Scientist: The target is phosphatidylethanolamine-binding protein: MELTSTAFRHEARIPSKYTCDGTEVSPPLQIAGIPADTAALALIVEDPDAPRGTWDHWVVYDIPVTTSIPEGVESIGTTGVSTGGEQGYESPCPPSGSHRYVFTIYALDSTLGLGPGANKVALLAAMEGHVLASATLLGRYSR

The starting design is an antibody Fv: VH: QVQLVQSGAEVKKPGSSVKVSCKASGGNFNLRSIHWVRQAPGQGLEWIGRIGIRFGLINYNQKFKGRATITADKSTSTAYMELSSLRSEDTAVYYCARGEYGGPGEFAYWGQGTLVTVSS VL: QIQLTQSPSSLSASVGDRVTITCSASSSVREVYWYQQKPGKAPKAWIYYTDYLLSGVPSRFSGSGSGTDYTLTISSLQPEDFATYYCQQSLNLPATFGGGTKVEIK

Co-folded model of the target and the binder:
Amino acid sequence: MELTSTAFRHEARIPSKYTCDGTEVSPPLQIAGIPADTAALALIVEDPDAPRGTWDHWVVYDIPVTTSIPEGVESIGTTGVSTGGEQGYESPCPPSGSHRYVFTIYALDSTLGLGPGANKVALLAAMEGHVLASATLLGRYSR
Amino acid sequence: QVQLVQSGAEVKKPGSSVKVSCKASGGNFNLRSIHWVRQAPGQGLEWIGRIGIRFGLINYNQKFKGRATITADKSTSTAYMELSSLRSEDTAVYYCARGEYGGPGEFAYWGQGTLVTVSS
Amino acid sequence: QIQLTQSPSSLSASVGDRVTITCSASSSVREVYWYQQKPGKAPKAWIYYTDYLLSGVPSRFSGSGSGTDYTLTISSLQPEDFATYYCQQSLNLPATFGGGTKVEIK
């Protein structure tokens, strides 16, 4: 399983378009090598370098199996909440220094049936025992 | 830059309702929640609730659940807070606020406030 | 619901004094935010993520703390610092504010 973006390479800078210094739309994502028995996908975007520990920027689950998530997607799957309590993509806006932004896609053997607004902790608990494969894409951003 | 402009002051009778508007300009209205906060005369700040504009998640302070209704109109970039069954203790300045992530937090930008006076 | 208790509720101090305002949470929070409010005005964001100053906030202001105990400090009080200061948390809904600390200059 592989996660990529046409907007930036693994470990490269995230273009300002996808950050608080631009239009703040989500980047395009491509997913390859999805296991054949996959029932749903989940996506988590995290900043492990945030001042008080990991900040969750995007939490989405029960995503229908797809190989592409378009730039600025309006709605895909069921939207959970970021660390800040927002639904949807919360753009990178590091207060200082260069931060890592880790995009993780999970292939799951079932839908999870969590309602809208679950946080990362609830999503990870619900995924326990259901993960068939996962992949990461790392981007960096500094202001 | 983000600006929040609220509707004008209101004088209301007990048992009536008030609807305060908050028009946003600058930035992308859909990308951030709008929060409502009130301040009674000489008192501190009290959170009423918020609306996530893009996906419509609404959270209320339990104290106001059943009396407060928060809505938004994306086409006019305007959020609304309606408080029903008004009492004298609802006399306050009502603020809207908007967040900015990766920086100033949930209350980065504030409207000018709307004084609501509830008197018989 | 997480309650934030600020202390003192008011204080009076001289220009040049060091002022410390405390914010105590009823249970552990990740961080707090600080707001300055002048009479007749809306609050202004002042300190975010516990200890980061907003642009334009003088360097005499600082924030610190973790868990349940947080502080805002003014190292050398100036006449323009007359205001009420509020701490706030929102990572555990409902969002809650401290009761405020009114700072007056002697």

How does it sit?

Colleague: All structures and effects here come from comparing computed models, with nothing measured. Numbering runs sequentially along each chain.

The heavy chain covers an acidic patch: its R32 forms a salt bridge with target E24, while its S33 and R50 engage target E86. Light-chain R30, Y49 and D51 gather around target R52 and W55.

Scientist: What happens with heavy-chain S33R/R50K and light-chain Y49F/D51E?

Colleague: That is a large predicted loss, with no reliable placement on the target. The swaps alter two partners of target E86, the ring against target P51, W55 and P95, and the salt bridge to target R52. Even conservative swaps change reach and hydrogen bonding, but none can be singled out.

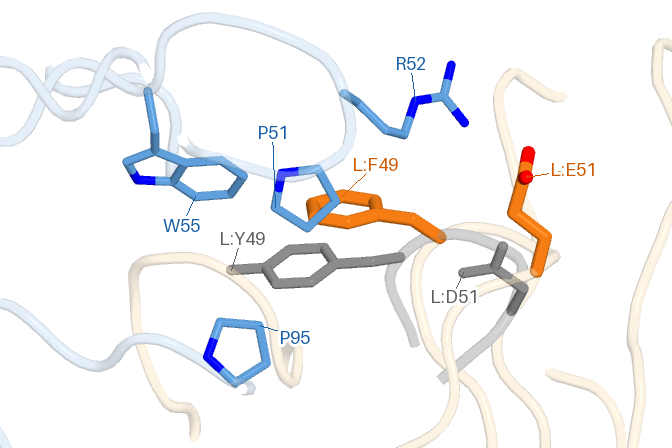
Light-chain Y49F/D51E, with old side chains gray, new ones orange and target P51, R52, W55 and P95 blue. These views use one predicted model apiece and draw its polar contacts as dashes; the discussion ignores those that don't recur across predictions.

Scientist: And heavy-chain G102S?

Colleague: It ranks far lower. The glycine only grazes target C93, P94 and P95, and the serine variant has no dependable pose. Glycine permits unusual loop shapes, but the contacts don't explain this result.

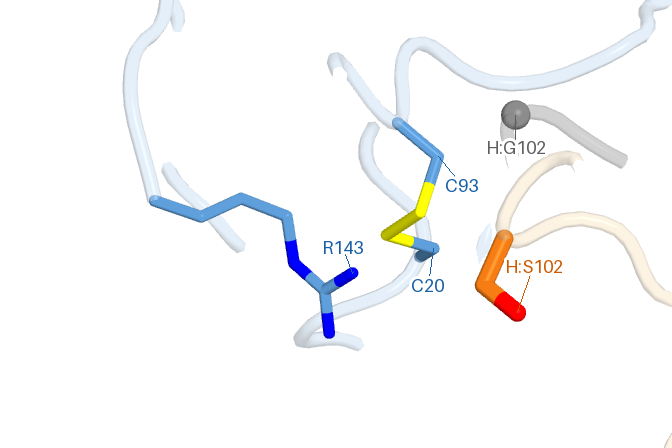
Heavy-chain G102S near target C20, C93 and R143.

Scientist: What about heavy-chain G105R?

Colleague: It is predicted to be helpful and enters the parent sequence. Glycine makes no lasting contact, whereas arginine lies against target W55 and forms a salt bridge with target E90. That added reach probably outweighs the packing lost between heavy-chain Y101 and target E86.

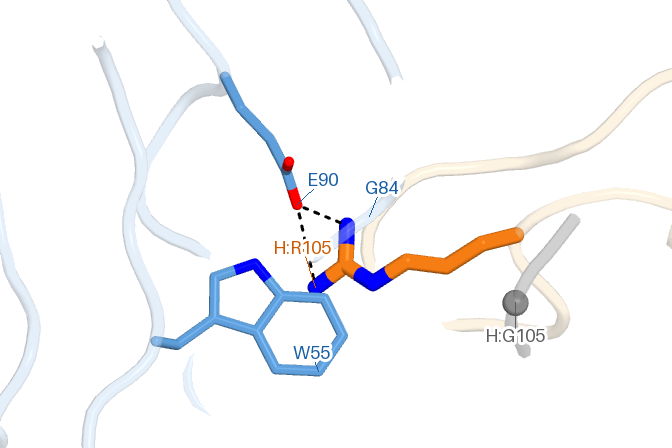
Heavy-chain G105R with target W55, G84 and E90.

Scientist: How does heavy-chain R54S/Y101R/E106I with light-chain R30G fare?

Colleague: It is predicted to be very harmful, leaving the pose uncertain. In the parent sequence, both arginines hydrogen-bond to target backbone, and the tyrosine rests against target E24, E90, S91 and C93. Losing these may matter more than losing the glutamate, which only brushes target G84.

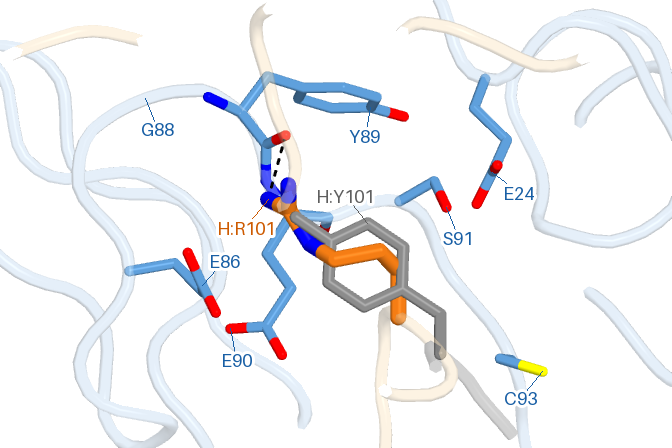
Heavy-chain Y101R among target E24, E90, S91 and C93.

Scientist: And heavy-chain S33L with light-chain T50R?

Colleague: This variant ranks far lower and cannot be placed reliably. Leucine lacks the hydroxyl that serine offers target E86. Arginine replaces a threonine at the edge of target R52, bringing like charges close. Either could contribute.

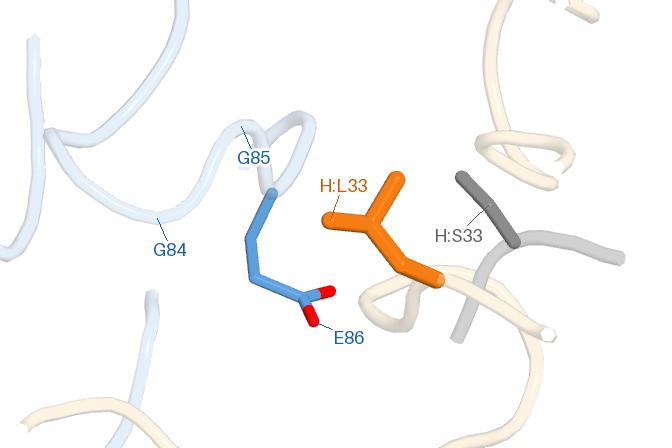
Heavy-chain S33L beside target G84, G85 and E86.

Scientist: What does light-chain R30Y do alone?

Colleague: It is predicted to impair binding greatly. The arginine lies along target R52 and W55 and hydrogen-bonds to the backbone of target G53. Tyrosine yields no trustworthy pose, suggesting that a rigid ring cannot replace this long, flexible hydrogen-bond donor.

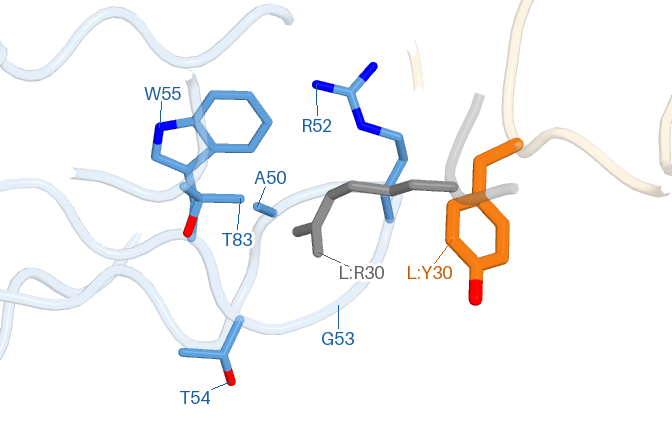
Light-chain R30Y with target R52, G53, T54 and W55.

Scientist: What about heavy-chain R105I with light-chain R30I/Y49E/D51N?

Colleague: A large predicted loss, with the placement unresolved. The swaps remove the charges that pair with target E90 and R52 and replace the side chains packed around target W55. Both charge pairing and packing probably suffer.

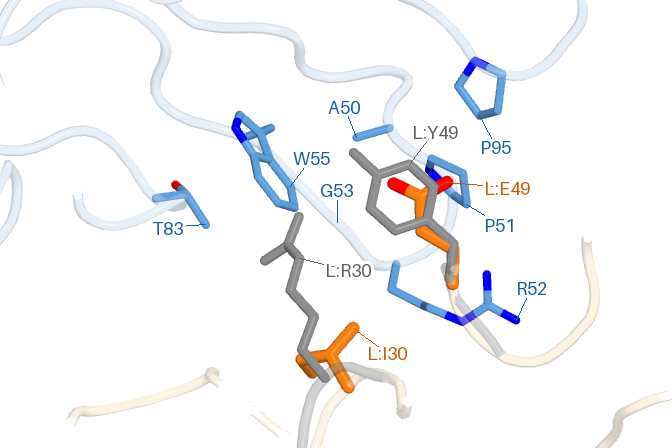
Light-chain R30I/Y49E laid onto the earlier pose, with target R52, W55 and P95.

Scientist: And heavy-chain F55Y with light-chain V29I?

Colleague: That is a predicted gain, and both swaps join the parent sequence. Tyrosine keeps the ring's packing against target T79, Q87 and G88 and adds a hydrogen bond to the backbone of target E74, although heavy-chain R54 loses its bonds to target backbone. Light-chain position 29 makes no steady contact either way. The new hydroxyl is a plausible cause, but the swaps aren't separated.

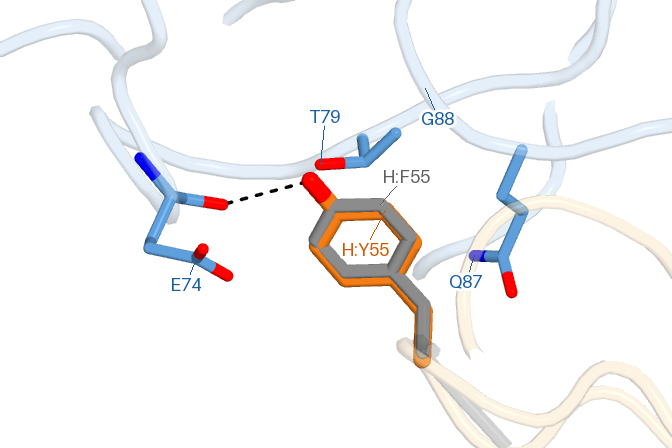
Heavy-chain F55Y with target E74, T79, Q87 and G88.

Scientist: How about heavy-chain S33P/R50S/R54Y/Y55F?

Colleague: It ranks far lower, without a credible pose. Proline cannot donate serine's hydrogen bonds to target E86, serine at 50 probably cannot reach target G85, and phenylalanine drops the hydroxyl bonded to target E74. Heavy-chain R54 has little contact to lose here.

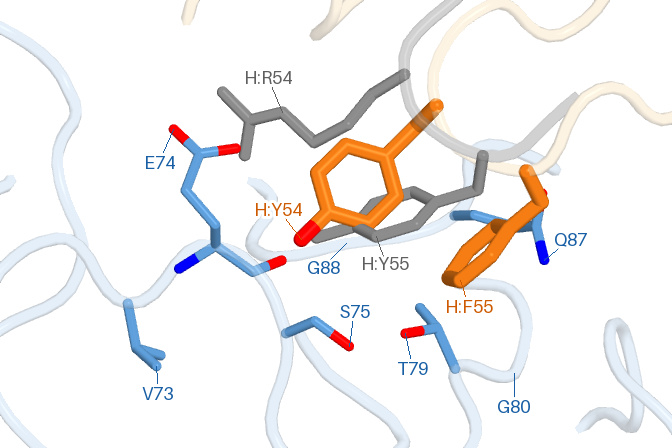
Heavy-chain R54Y/Y55F laid onto the earlier pose, with target V73, E74, T79 and Q87.

Scientist: And heavy-chain Y101T with light-chain R30S/D51Q/L91Y?

Colleague: That is predicted to be very harmful. Threonine trades packing against target E90 and S91 for target C20 and C93, plus a hydrogen bond to target E24. On the light chain, S30 and Y91 touch target R52 but no longer W55, though Y49 picks up that tryptophan. The bonds to target backbone at R52, G53 and T54 disappear, as does the R52 salt bridge, probably outweighing the new contacts.

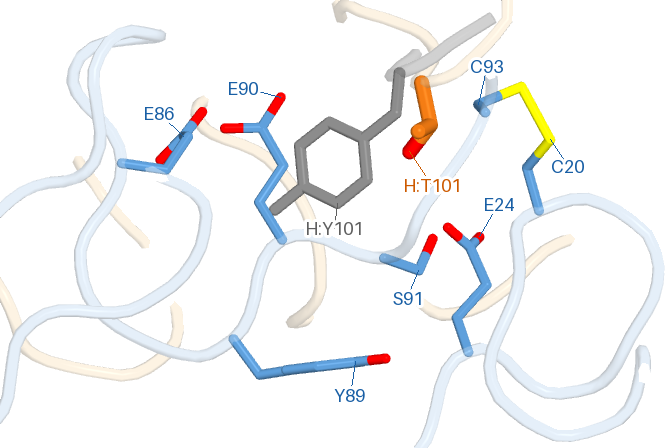
Heavy-chain Y101T among target C20, E24, E90, S91 and C93.

Scientist: What of heavy-chain L31H/R105G with light-chain Y48V/L91D?

Colleague: It is predicted to impair binding severely, and no pose is dependable. The replaced heavy-chain leucine rests on target E24, the arginine and light-chain leucine on target W55, and the tyrosine skims target P95. Stripping packing from the tryptophan while putting an acid beside it may be costly.

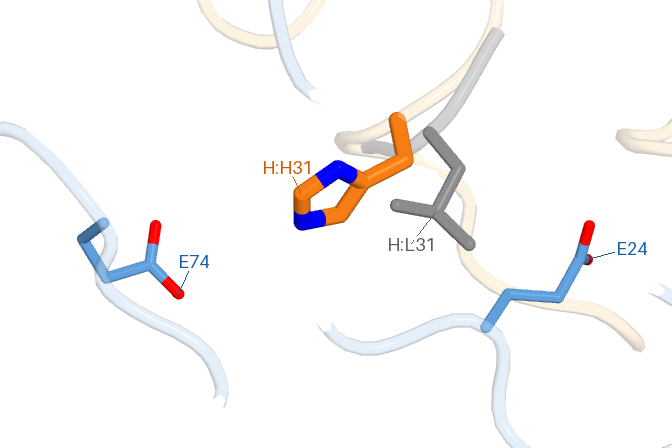
Heavy-chain L31H laid onto the earlier pose, near target E24 and E74.

Scientist: What does heavy-chain P104S do?

Colleague: It ranks far lower. Proline has no steady contact, while serine touches target W55, and new bonds to target E86 and E90 appear elsewhere. However, heavy-chain R105 leaves target W55, and light-chain Y49 and D51 lose their bonds to target R52. Proline's rigidity may hold the loop in a shape that lets both chains engage.

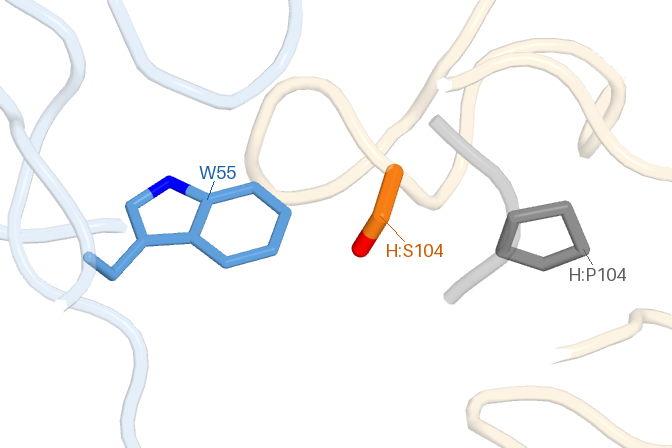
Heavy-chain P104S beside target W55, with the old binder laid onto the new pose.

Scientist: And heavy-chain L57I/Y101N?

Colleague: A predicted loss. Isoleucine keeps leucine's contact with target Q87. Asparagine touches target C20 and hydrogen-bonds to target E24 and S91, but gives up the ring's packing against target E90 and S91. That broad surface may be worth more than the added bonds, though isoleucine could also contribute.

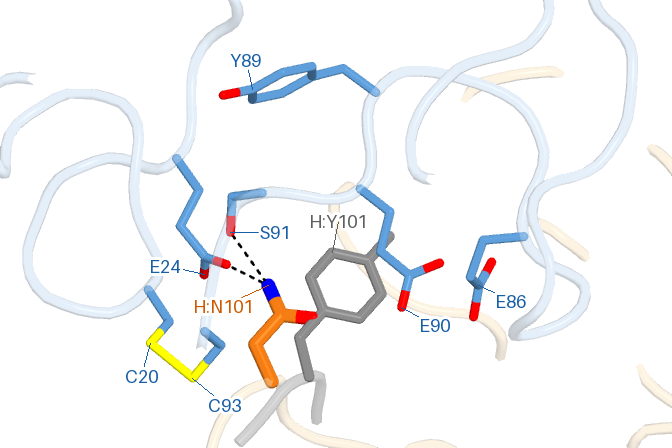
Heavy-chain Y101N with target C20, E24, E90 and S91.

Scientist: How does heavy-chain R54K/L57M with light-chain Y49I/T50P fare?

Colleague: It is predicted to be very harmful, with no settled placement. Heavy-chain R54 and light-chain T50 have only glancing contacts, but heavy-chain L57 meets target Q87, and light-chain Y49 holds target R52 and P95. Removing that ring and putting proline next door might distort the loop.

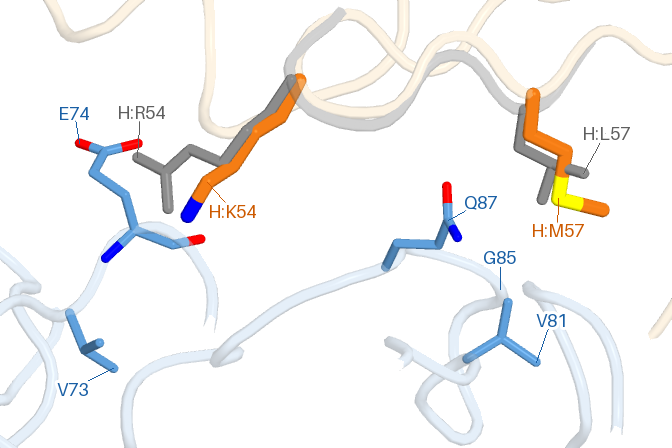
Heavy-chain R54K/L57M laid onto the earlier pose, with target V73, E74 and Q87.

Scientist: And heavy-chain R54N alone?

Colleague: It ranks lower. Both residues only brush target E74, and light-chain Y49 gains packing against target W55, so the contacts don't explain it. Losing a positive charge near an acidic surface is one possibility.

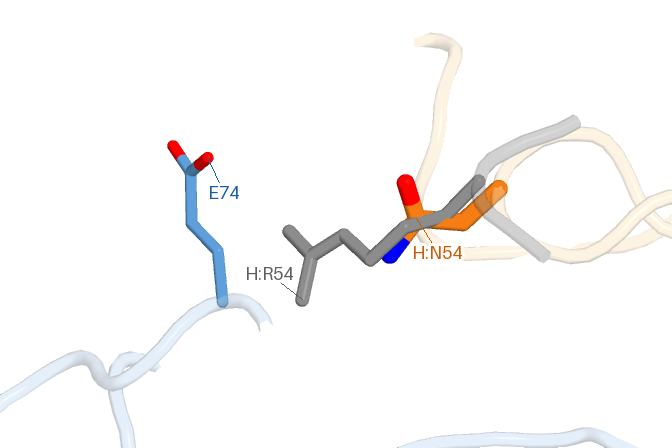
Heavy-chain R54N beside target E74.

Scientist: What about heavy-chain N28S/G102S/F107L with light-chain L54V?

Colleague: This variant is predicted to improve binding and becomes the parent sequence. Heavy-chain S102 hydrogen-bonds to target E24 and S91, where glycine merely grazes target C93. The other swapped positions make no steady contact before or after. On the heavy chain, R50 regains its salt bridge to target E86, Y101 bonds to target R143 and P104 meets target G84, while S33 loses its backbone bond and R105 leaves target W55.

G102S alone is a large predicted loss in the starting design, so its value apparently depends on the accompanying swaps or those already carried forward.

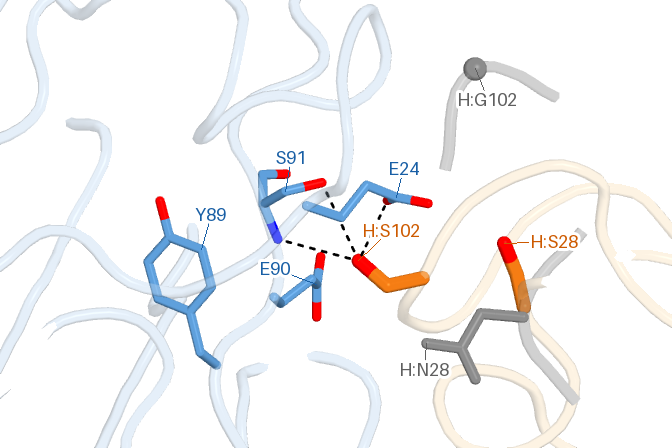
Heavy-chain N28S/G102S with target E24, Y89, E90 and S91, the old binder laid onto the new pose.

Scientist: And heavy-chain R32P/G99P?

Colleague: That is predicted to be harmful. Neither proline makes steady contact, and the arginine's salt bridge to target E24 disappears. Heavy-chain R54 shifts from target E74 to E24, while heavy-chain S33 and Y55 lose hydrogen bonds. Lost charge and constrained backbones could both matter.

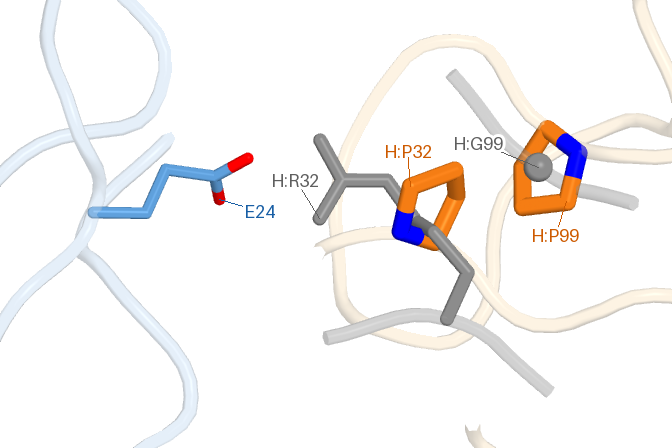
Heavy-chain R32P/G99P near target E24.

Scientist: Which design ranks highest overall?

Colleague: The one carrying heavy-chain N28S/F55Y/G102S/G105R/F107L and light-chain V29I/L54V. It ranks far above the start, with a confidently predicted interface.

Its sequence is: VH: QVQLVQSGAEVKKPGSSVKVSCKASGGSFNLRSIHWVRQAPGQGLEWIGRIGIRYGLINYNQKFKGRATITADKSTSTAYMELSSLRSEDTAVYYCARGEYSGPRELAYWGQGTLVTVSS VL: QIQLTQSPSSLSASVGDRVTITCSASSSIREVYWYQQKPGKAPKAWIYYTDYLVSGVPSRFSGSGSGTDYTLTISSLQPEDFATYYCQQSLNLPATFGGGTKVEIK

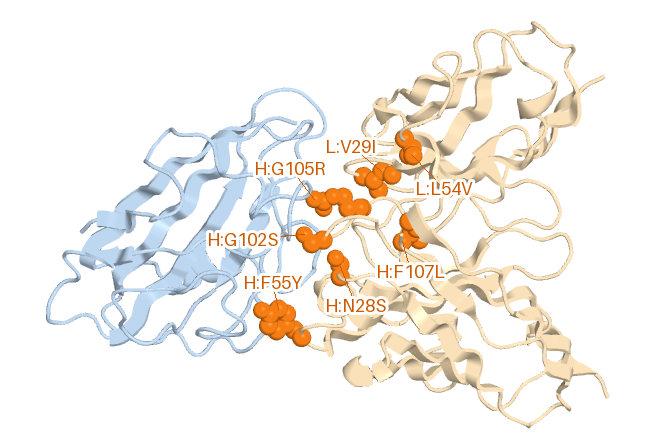
The final complex, with the target pale blue, the binder pale orange and side chains that differ from the start as orange spheres.

Scientist: So what does this target want from a binder?

Colleague: The predictions favor positive charges and hydroxyls facing its acidic loops. On the heavy chain, that means R32 for target E24, S33 and R50 for target E86, and R54 and Y55 for target E74. They also favor a ring at heavy-chain 101, proline at 104 and, in a suitable sequence context, serine at 102. Arginine at heavy-chain 105 is a predicted gain when introduced, although its contacts don't persist.

Around target R52, W55 and P95, they favor light-chain R30 for packing and a bond to the backbone, D51 for a salt bridge, and Y49, Y52 and L91 for nonpolar surface.

Single swaps argue against light-chain R30Y and heavy-chain P104S or R54N. Most other preferences rest on combined swaps and modelled contacts, so they are less certain. Broadly, the predictions disfavor removing paired charges or gaining contacts on one patch at the expense of those around target R52.